# Mutating a nanobody against a DUF309 protein

Target, a DUF309 domain-containing protein from a Leptospiraceae bacterium: MQGGDQSPIPRPSPFELERFARAINAQQFYEAHEILEEAWIALGRPRPSFVQGLVQLAAGLEQLKRNNTFGARTLTQRGLENCSLDPSGLPGPAYRFLQEMKEYAEAGFQGPYPEIRHETSSD

Starting nanobody: QVQLVESGGGLVQAGGSLRLSCAASGIGLHILNMAWYRQDPGKQRALVARIGSLGDTDYDDSVKGRFTISRDNAKNTVHLQMNSLKPEDTAVYYCNAGLLPPSSDYWGQGTQVTVSS

Predicted starting complex, target first:
Amino acid sequence: MQGGDQSPIPRPSPFELERFARAINAQQFYEAHEILEEAWIALGRPRPSFVQGLVQLAAGLEQLKRNNTFGARTLTQRGLENCSLDPSGLPGPAYRFLQEMKEYAEAGFQGPYPEIRHETSSD
Amino acid sequence: QVQLVESGGGLVQAGGSLRLSCAASGIGLHILNMAWYRQDPGKQRALVARIGSLGDTDYDDSVKGRFTISRDNAKNTVHLQMNSLKPEDTAVYYCNAGLLPPSSDYWGQGTQVTVSS
């Protein structure tokens, strides 16, 4: 198969992204982390990568659930940076989630956990 | 490698206009807070204008009504439209991008704006 084509940037499948979103929305952050960590490994552990970024955000939410706010902020910062350094392939709902995570961290993780919302939501 | 590159500076007469541009490479601007700072010799950089990732803007009082910050996420650029320029607007202007304080700030190299009488 190896041709001279310009290969697309490696991405998780839409199925993997939907499983991640469902896990995040169910506050199953450890499971969400595992779903995309497995995908990231299968993609060859690219760096920087929005996949790794999303894995780090899930890990940050898990640390917050375990009352480790300092670890949550560190992972959130890393995750948002990875998503910014590798922005191609991010789906629309992921961008809104990133913005919500950024605002959540800026507010000191106050209020309900961010969710990944369907495209039909208005603000 | 992340780069922010400013352009559009130069010499202009008082009352004139300039449009500064900041082009980013190696990083997407979509979720970043973007800003323009100015630096006078011997002073710390001072905020001129900012635009958040959601499009919210804020301006230093000295430039309100004269300067407009805007972003074009599709072109990965930020702009500062500078109208009704005054000699006191003379400074080096820097583009800044940030995620979460206090970390992850990126800076351009600066562009000189000189406003003559």

The site was mostly helical, running from target R73 to E106, with hydrophobic L80, L85, Y95 and L98 among polar residues such as Q77, E81 and K102. Numbering is sequential along each chain, not by an antibody scheme.

The nanobody's CDR1 lay against target S84, L85, Y95 and L98, its CDR2 reached Q99 and E103, and its CDR3 spanned R73, Q77, L80, E81, A105 and E106. All structures and outcomes here were computed by a structure prediction model, with nothing measured in an assay. Each mutant was built on, and compared with, the best design so far, called the reference.

## P101L

Predicted affinity was higher with P101L. In CDR3, the proline had made a backbone hydrogen bond to target R73; the leucine made one to Q77 and also packed against it. Binder L100 took over the bond to R73, and binder L99 gained packing against target Q77 and K102. Removing proline frees a backbone NH and loosens the loop, which may have let it settle more closely. This mutant became the reference.

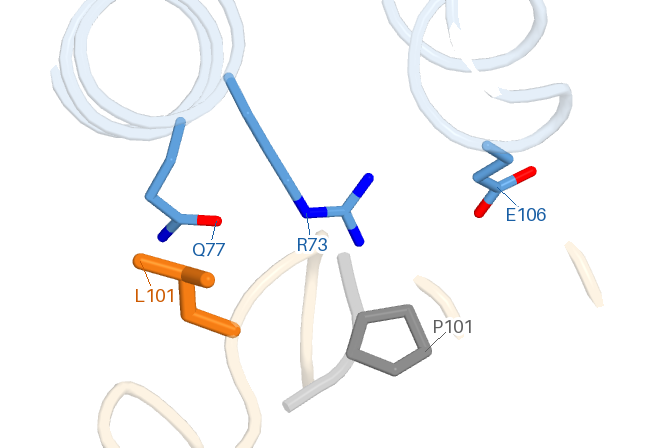
P101L with target R73, Q77 and E106; in the close-ups the old side chain is gray, the new one orange and target residues blue. Dashes in these pictures mark polar contacts in a single prediction; the text counts only contacts that most of the models share.

## G28N + L100N

This pair left predicted affinity about the same. In CDR1, N28 kept glycine's backbone hydrogen bond to target S84, packed against that residue and added a bond to Y95. In CDR3, L100 had contacted target R73, T76, Q77, A105 and E106, whereas N100 only grazed E106. A gain in one loop may have offset a loss in the other. Neither mutation was kept.

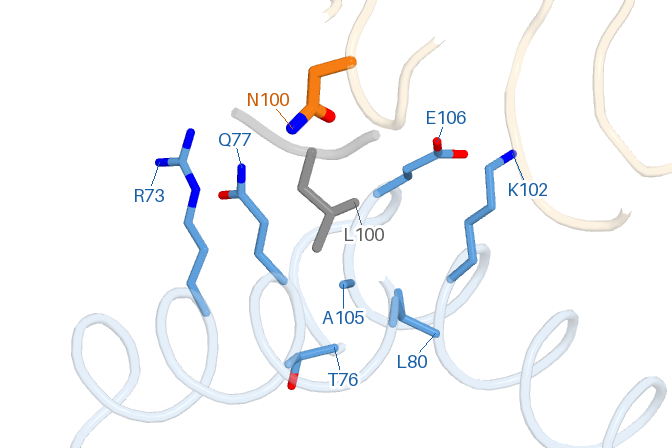
L100N among target R73, T76, Q77, A105 and E106.

## G28A + L99I + D105Q

The triple mutant was superior by the score. A28 preserved the bond to target S84, and I99 still packed on Q77, L80 and E81, though no longer on K102. Binder D105 had made no lasting contact, but Q105 hydrogen-bonded to target E81. Replacing an acid with a neutral donor plausibly suited that glutamate, although the mutations were not separated.

Nearby, binder L100 gained packing on target R73 and K102, and the backbone bond to R73 returned to binder L101. CDR2 lost a bond to target K102 and packing on E103. All three mutations were carried forward.

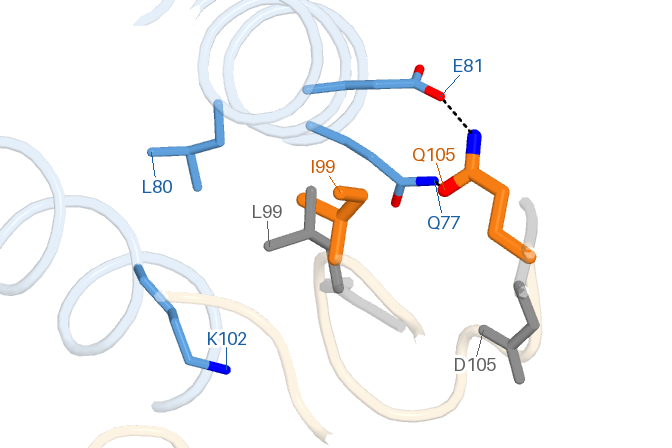
L99I and D105Q beside target Q77, L80, E81 and K102.

## L54N + D58N

By the model, this CDR2 mutant was more likely to bind. L54 had packed on target Q99, while N54 merely brushed Q99 and E103. Position 58 had no persistent contact before or after. Binder I31 gained a backbone hydrogen bond to target K102, but the contacts of the mutated residues did not explain the improvement. Both mutations joined the reference.

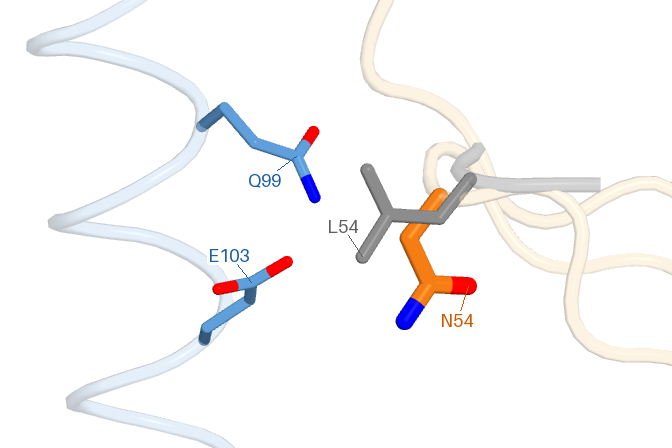
L54N near target Q99 and E103.

## H30N + S53V + I99T

Predicted affinity fell sharply with these three mutations. The model could not place the mutant reliably, so only the old contacts offered clues. H30 had packed on target Y95, S53 had hydrogen-bonded to Q99 and packed on K102, and I99 had covered Q77, L80 and E81. Valine lacks serine's hydroxyl, and threonine would bring a polar group toward target L80; either could have been costly. The reference stood.

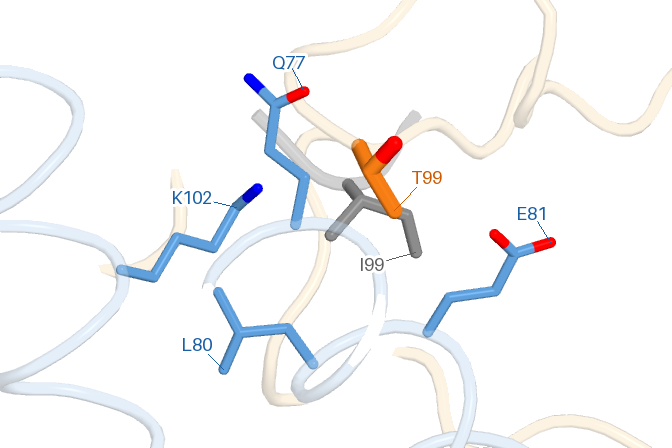
I99T with target Q77, L80, E81 and K102.

## I31Y + I99S + Y106R

This combination was expected to hurt badly, and its pose was uncertain. Binder I31 had rested on target L80 and L98, where a tyrosine might be too bulky. Serine at 99 would give up most of the packing on L80. Arginine could in principle replace the hydrogen bond from binder Y106 to target E81 with a salt bridge, but any such benefit did not rescue the mutant, which was dropped.

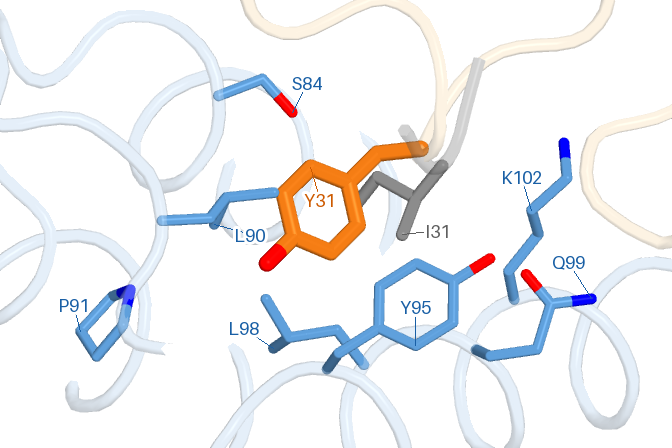
I31Y laid onto the reference pose, near target Y95, L98, Q99 and K102.

## I99R + Y106I

The double mutant was far inferior by the score, with no dependable docking. Arginine would put a long, charged chain where I99 had fitted against target L80, and isoleucine could not reproduce the hydrogen bond from binder Y106 to target E81. Both changes bore on the same stretch of helix, and their costs could not be told apart. Neither was retained.

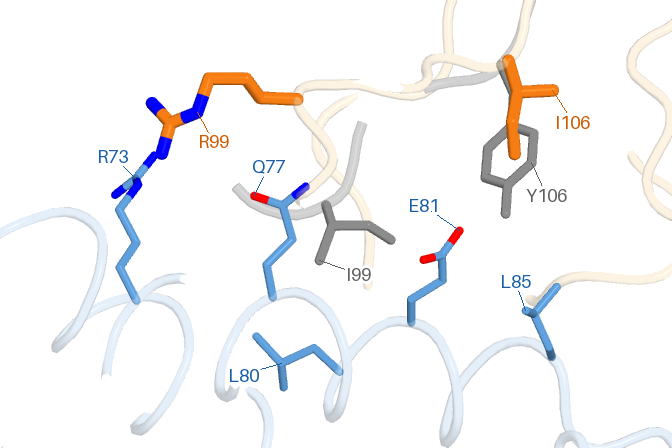
I99R and Y106I laid onto the reference pose, near target Q77, L80 and E81.

## L100H

L100H alone made the nanobody much less likely to bind, by the model, which found no convincing pose. The leucine had nestled among target R73, Q77, K102, A105 and E106, presumably against their nonpolar carbons. A rigid, polar ring probably fitted this space poorly. Since the smaller asparagine had been tolerated earlier, alongside G28N, shape may have mattered as much as polarity. Leucine stayed.

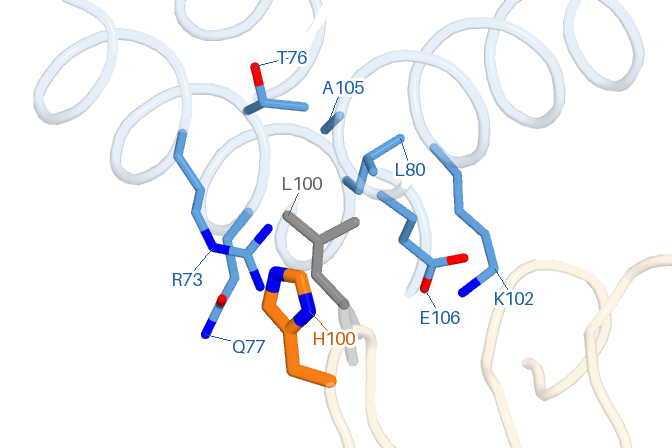
L100H laid onto the reference pose, among target R73, Q77, K102, A105 and E106.

## I27E + L101Y

Predicted affinity was much lower for this pair, and the binding mode was unresolved. Binder I27 had packed on target S84 and L85, a poor setting for a charge. Binder L101 had packed on target E106 and made backbone bonds to R73 and E106, an arrangement that a large ring might disturb. The reference was unchanged.

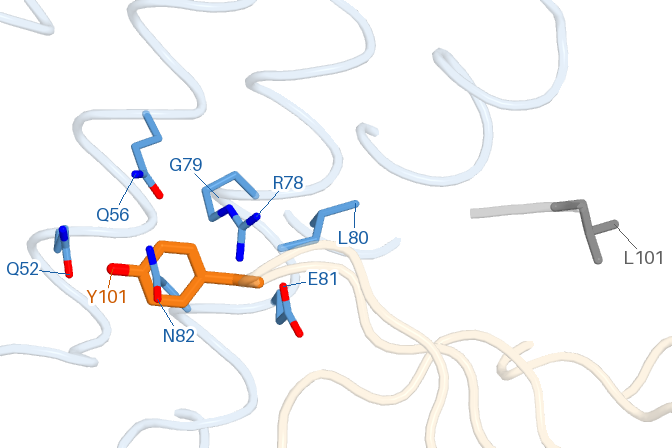
L101Y laid onto the reference pose, with target R78, G79, L80 and E81.

## G26M + L101Y + S103R

By the score, this mutant was greatly inferior, and it lacked a trustworthy pose. Binder G26 and S103 had only skimmed target L85 and Q77, respectively, so there was little contact to lose, but long side chains could have crowded the interface. Tyrosine at 101 again fell under suspicion without being tested alone. The mutant was set aside.

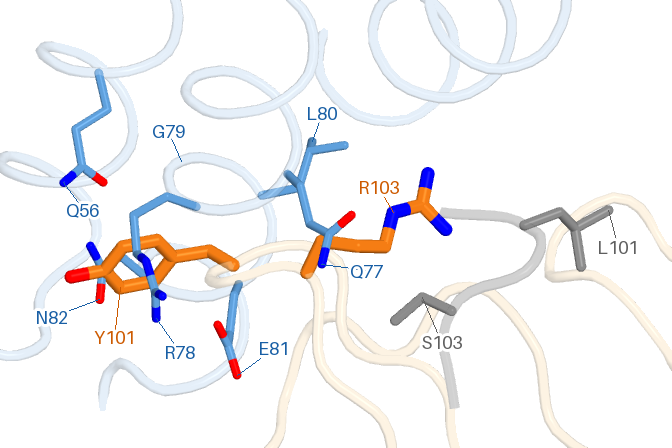
L101Y and S103R laid onto the reference pose, near target Q77, R78 and E81.

## L32I + L101A + Y106G

Together these mutations were expected to hurt severely, and no reliable complex emerged. Binder L32 had made only glancing contact with target S84 and K102. Alanine at 101 would reduce packing on target E106, while glycine at 106 would remove the bond to target E81 and might loosen CDR3. None was carried forward.

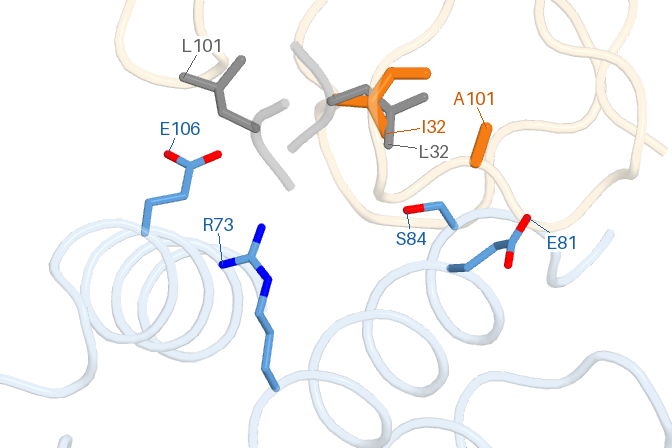
L101A and L32I laid onto the reference pose, with target R73, E81, S84 and E106.

## S53H + L100E + L101K

The model rated this mutant far less likely to bind and could not settle on its position. Two CDR3 leucines that had packed against the target became charged. Target R73, K102 and E106 offered possible partners, but the cost of stripping water from the new charges may have outweighed any pairing. Histidine also replaced the small serine bonded to target Q99. The reference was kept.

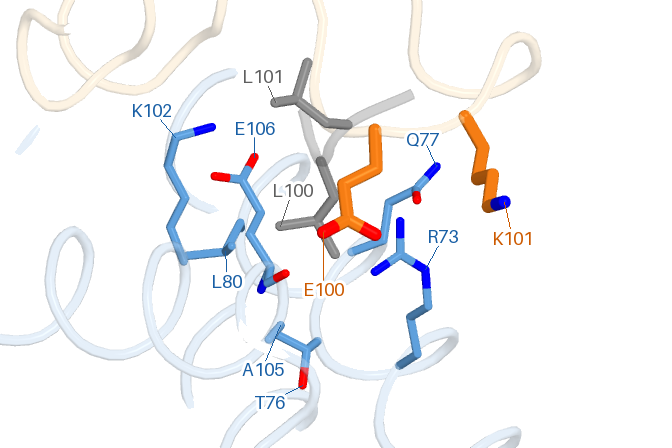
L100E and L101K laid onto the reference pose, among target R73, Q77, K102 and E106.

## I27L + S103D + Y106M

A large drop in predicted affinity followed these mutations, leaving the pose in doubt. Leucine kept position 27 hydrophobic but changed the shape presented to target S84 and L85. Methionine gave up tyrosine's bond to target E81, and aspartate added a charge near target Q77. Any of these could have contributed, and all were discarded.

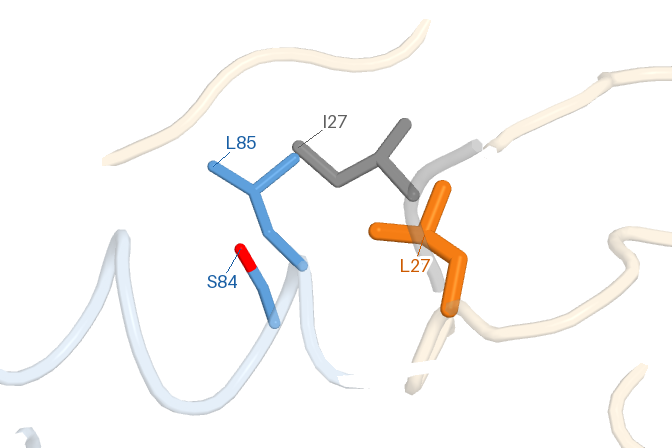
I27L beside target S84 and L85.

## I27L + S53Y + L101M

This set was also expected to hurt greatly, with no well-defined pose. The changes at 27 and 101 were chemically mild, so the tyrosine was a natural suspect, replacing a small serine that lay against target Q99 and K102. However, I27L had now appeared in two steep losses and could not be cleared. The reference remained.

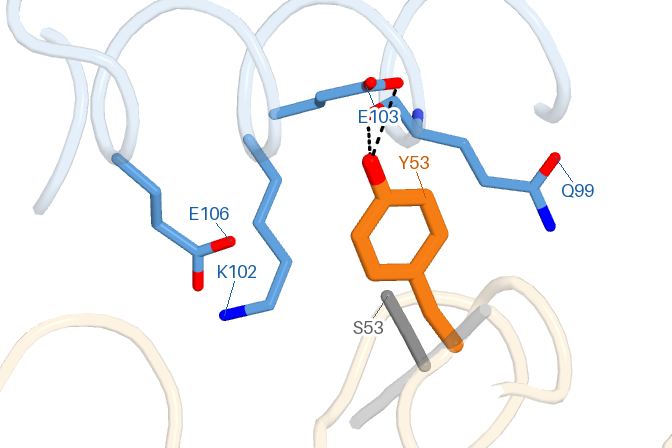
S53Y near target Q99, K102, E103 and E106.

## I27D + N54L + S103F

The score ranked this mutant as far inferior, and its placement was unreliable. Aspartate would replace hydrophobic packing on target L85 with a charge, and phenylalanine would add bulk where serine had just reached target Q77. N54L restored a residue that earlier references had carried, making it a less likely main cause. None was adopted.

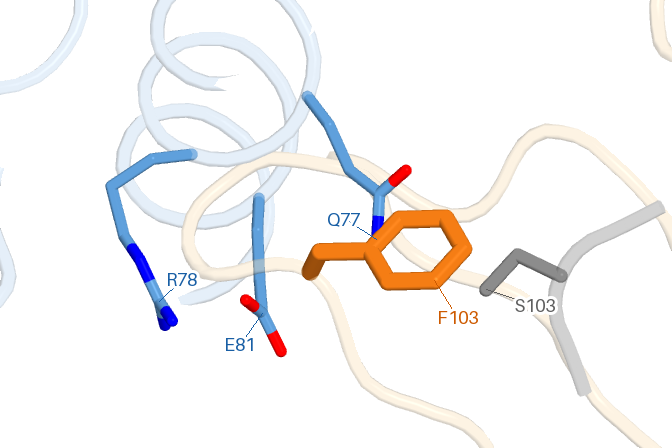
S103F laid onto the reference pose, near target Q77, R78 and E81.

## N54D + I99V + Q105E

Predicted affinity rose with this triple mutation. V99 kept isoleucine's packing on target Q77, L80 and E81 and its backbone bond to K102. E105 retained glutamine's bond to target Q77 but lost the one to E81, and binder A28 gained packing on target P87.

Both new acids sat close to like charges, D54 by target E103 and E105 by target E81, so the contacts did not readily explain the gain. It also argued against charge removal as the whole explanation for the earlier improvement that included D105Q. This mutant became the reference.

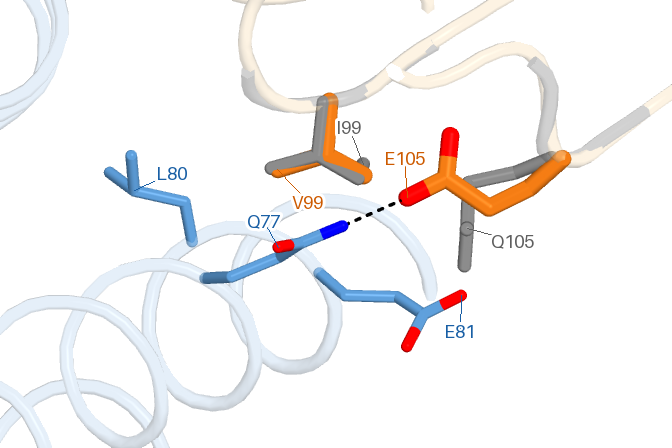
I99V and Q105E beside target Q77, L80 and E81.

## What this target wants from a binder

The last mutant was the best overall, differing from the start by G28A + L54D + D58N + L99V + P101L + D105E. Its predicted affinity was far higher, and its interface was modelled with confidence.

Final nanobody: QVQLVESGGGLVQAGGSLRLSCAASGIALHILNMAWYRQDPGKQRALVARIGSDGDTNYDDSVKGRFTISRDNAKNTVHLQMNSLKPEDTAVYYCNAGVLLPSSEYWGQGTQVTVSS

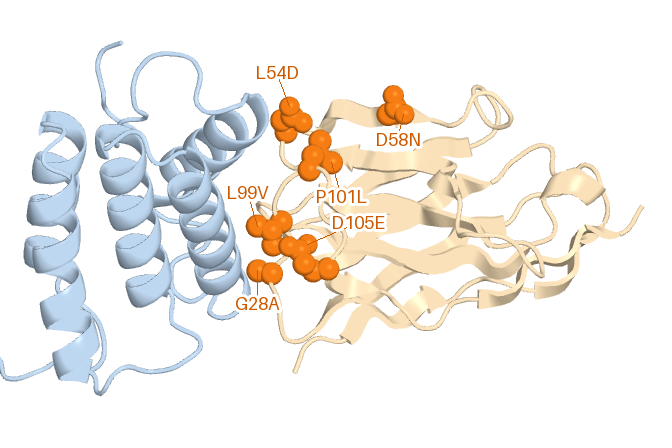
The final complex, with the target pale blue, the nanobody pale orange and side chains that differ from the start as orange spheres.

The predictions favored an aliphatic core in CDR3: valine or isoleucine at 99 against target L80, leucine at 100 between the helices bearing target Q77 and A105, and leucine at 101, the only improvement isolated by a single mutation. In CDR1, the best design kept I27 on target L85, H30 on L90 and Y95, and I31 on L80 and L98.

Polar contacts surrounded that packing, with the backbone of binder A28 bonded to target S84, binder N33 to target K102 and E106, and binder Y106 to target E81. Binder positions 54 and 105 accepted either amides or acids, even near target glutamates.

The predictions disfavored histidine at 100 most directly. Mutants with polar residues at 99, bulky ones at 31 or 103, or any replacement of I27, S53, L101 or Y106 also fared much worse, although those changes always came with others and their individual costs remained uncertain.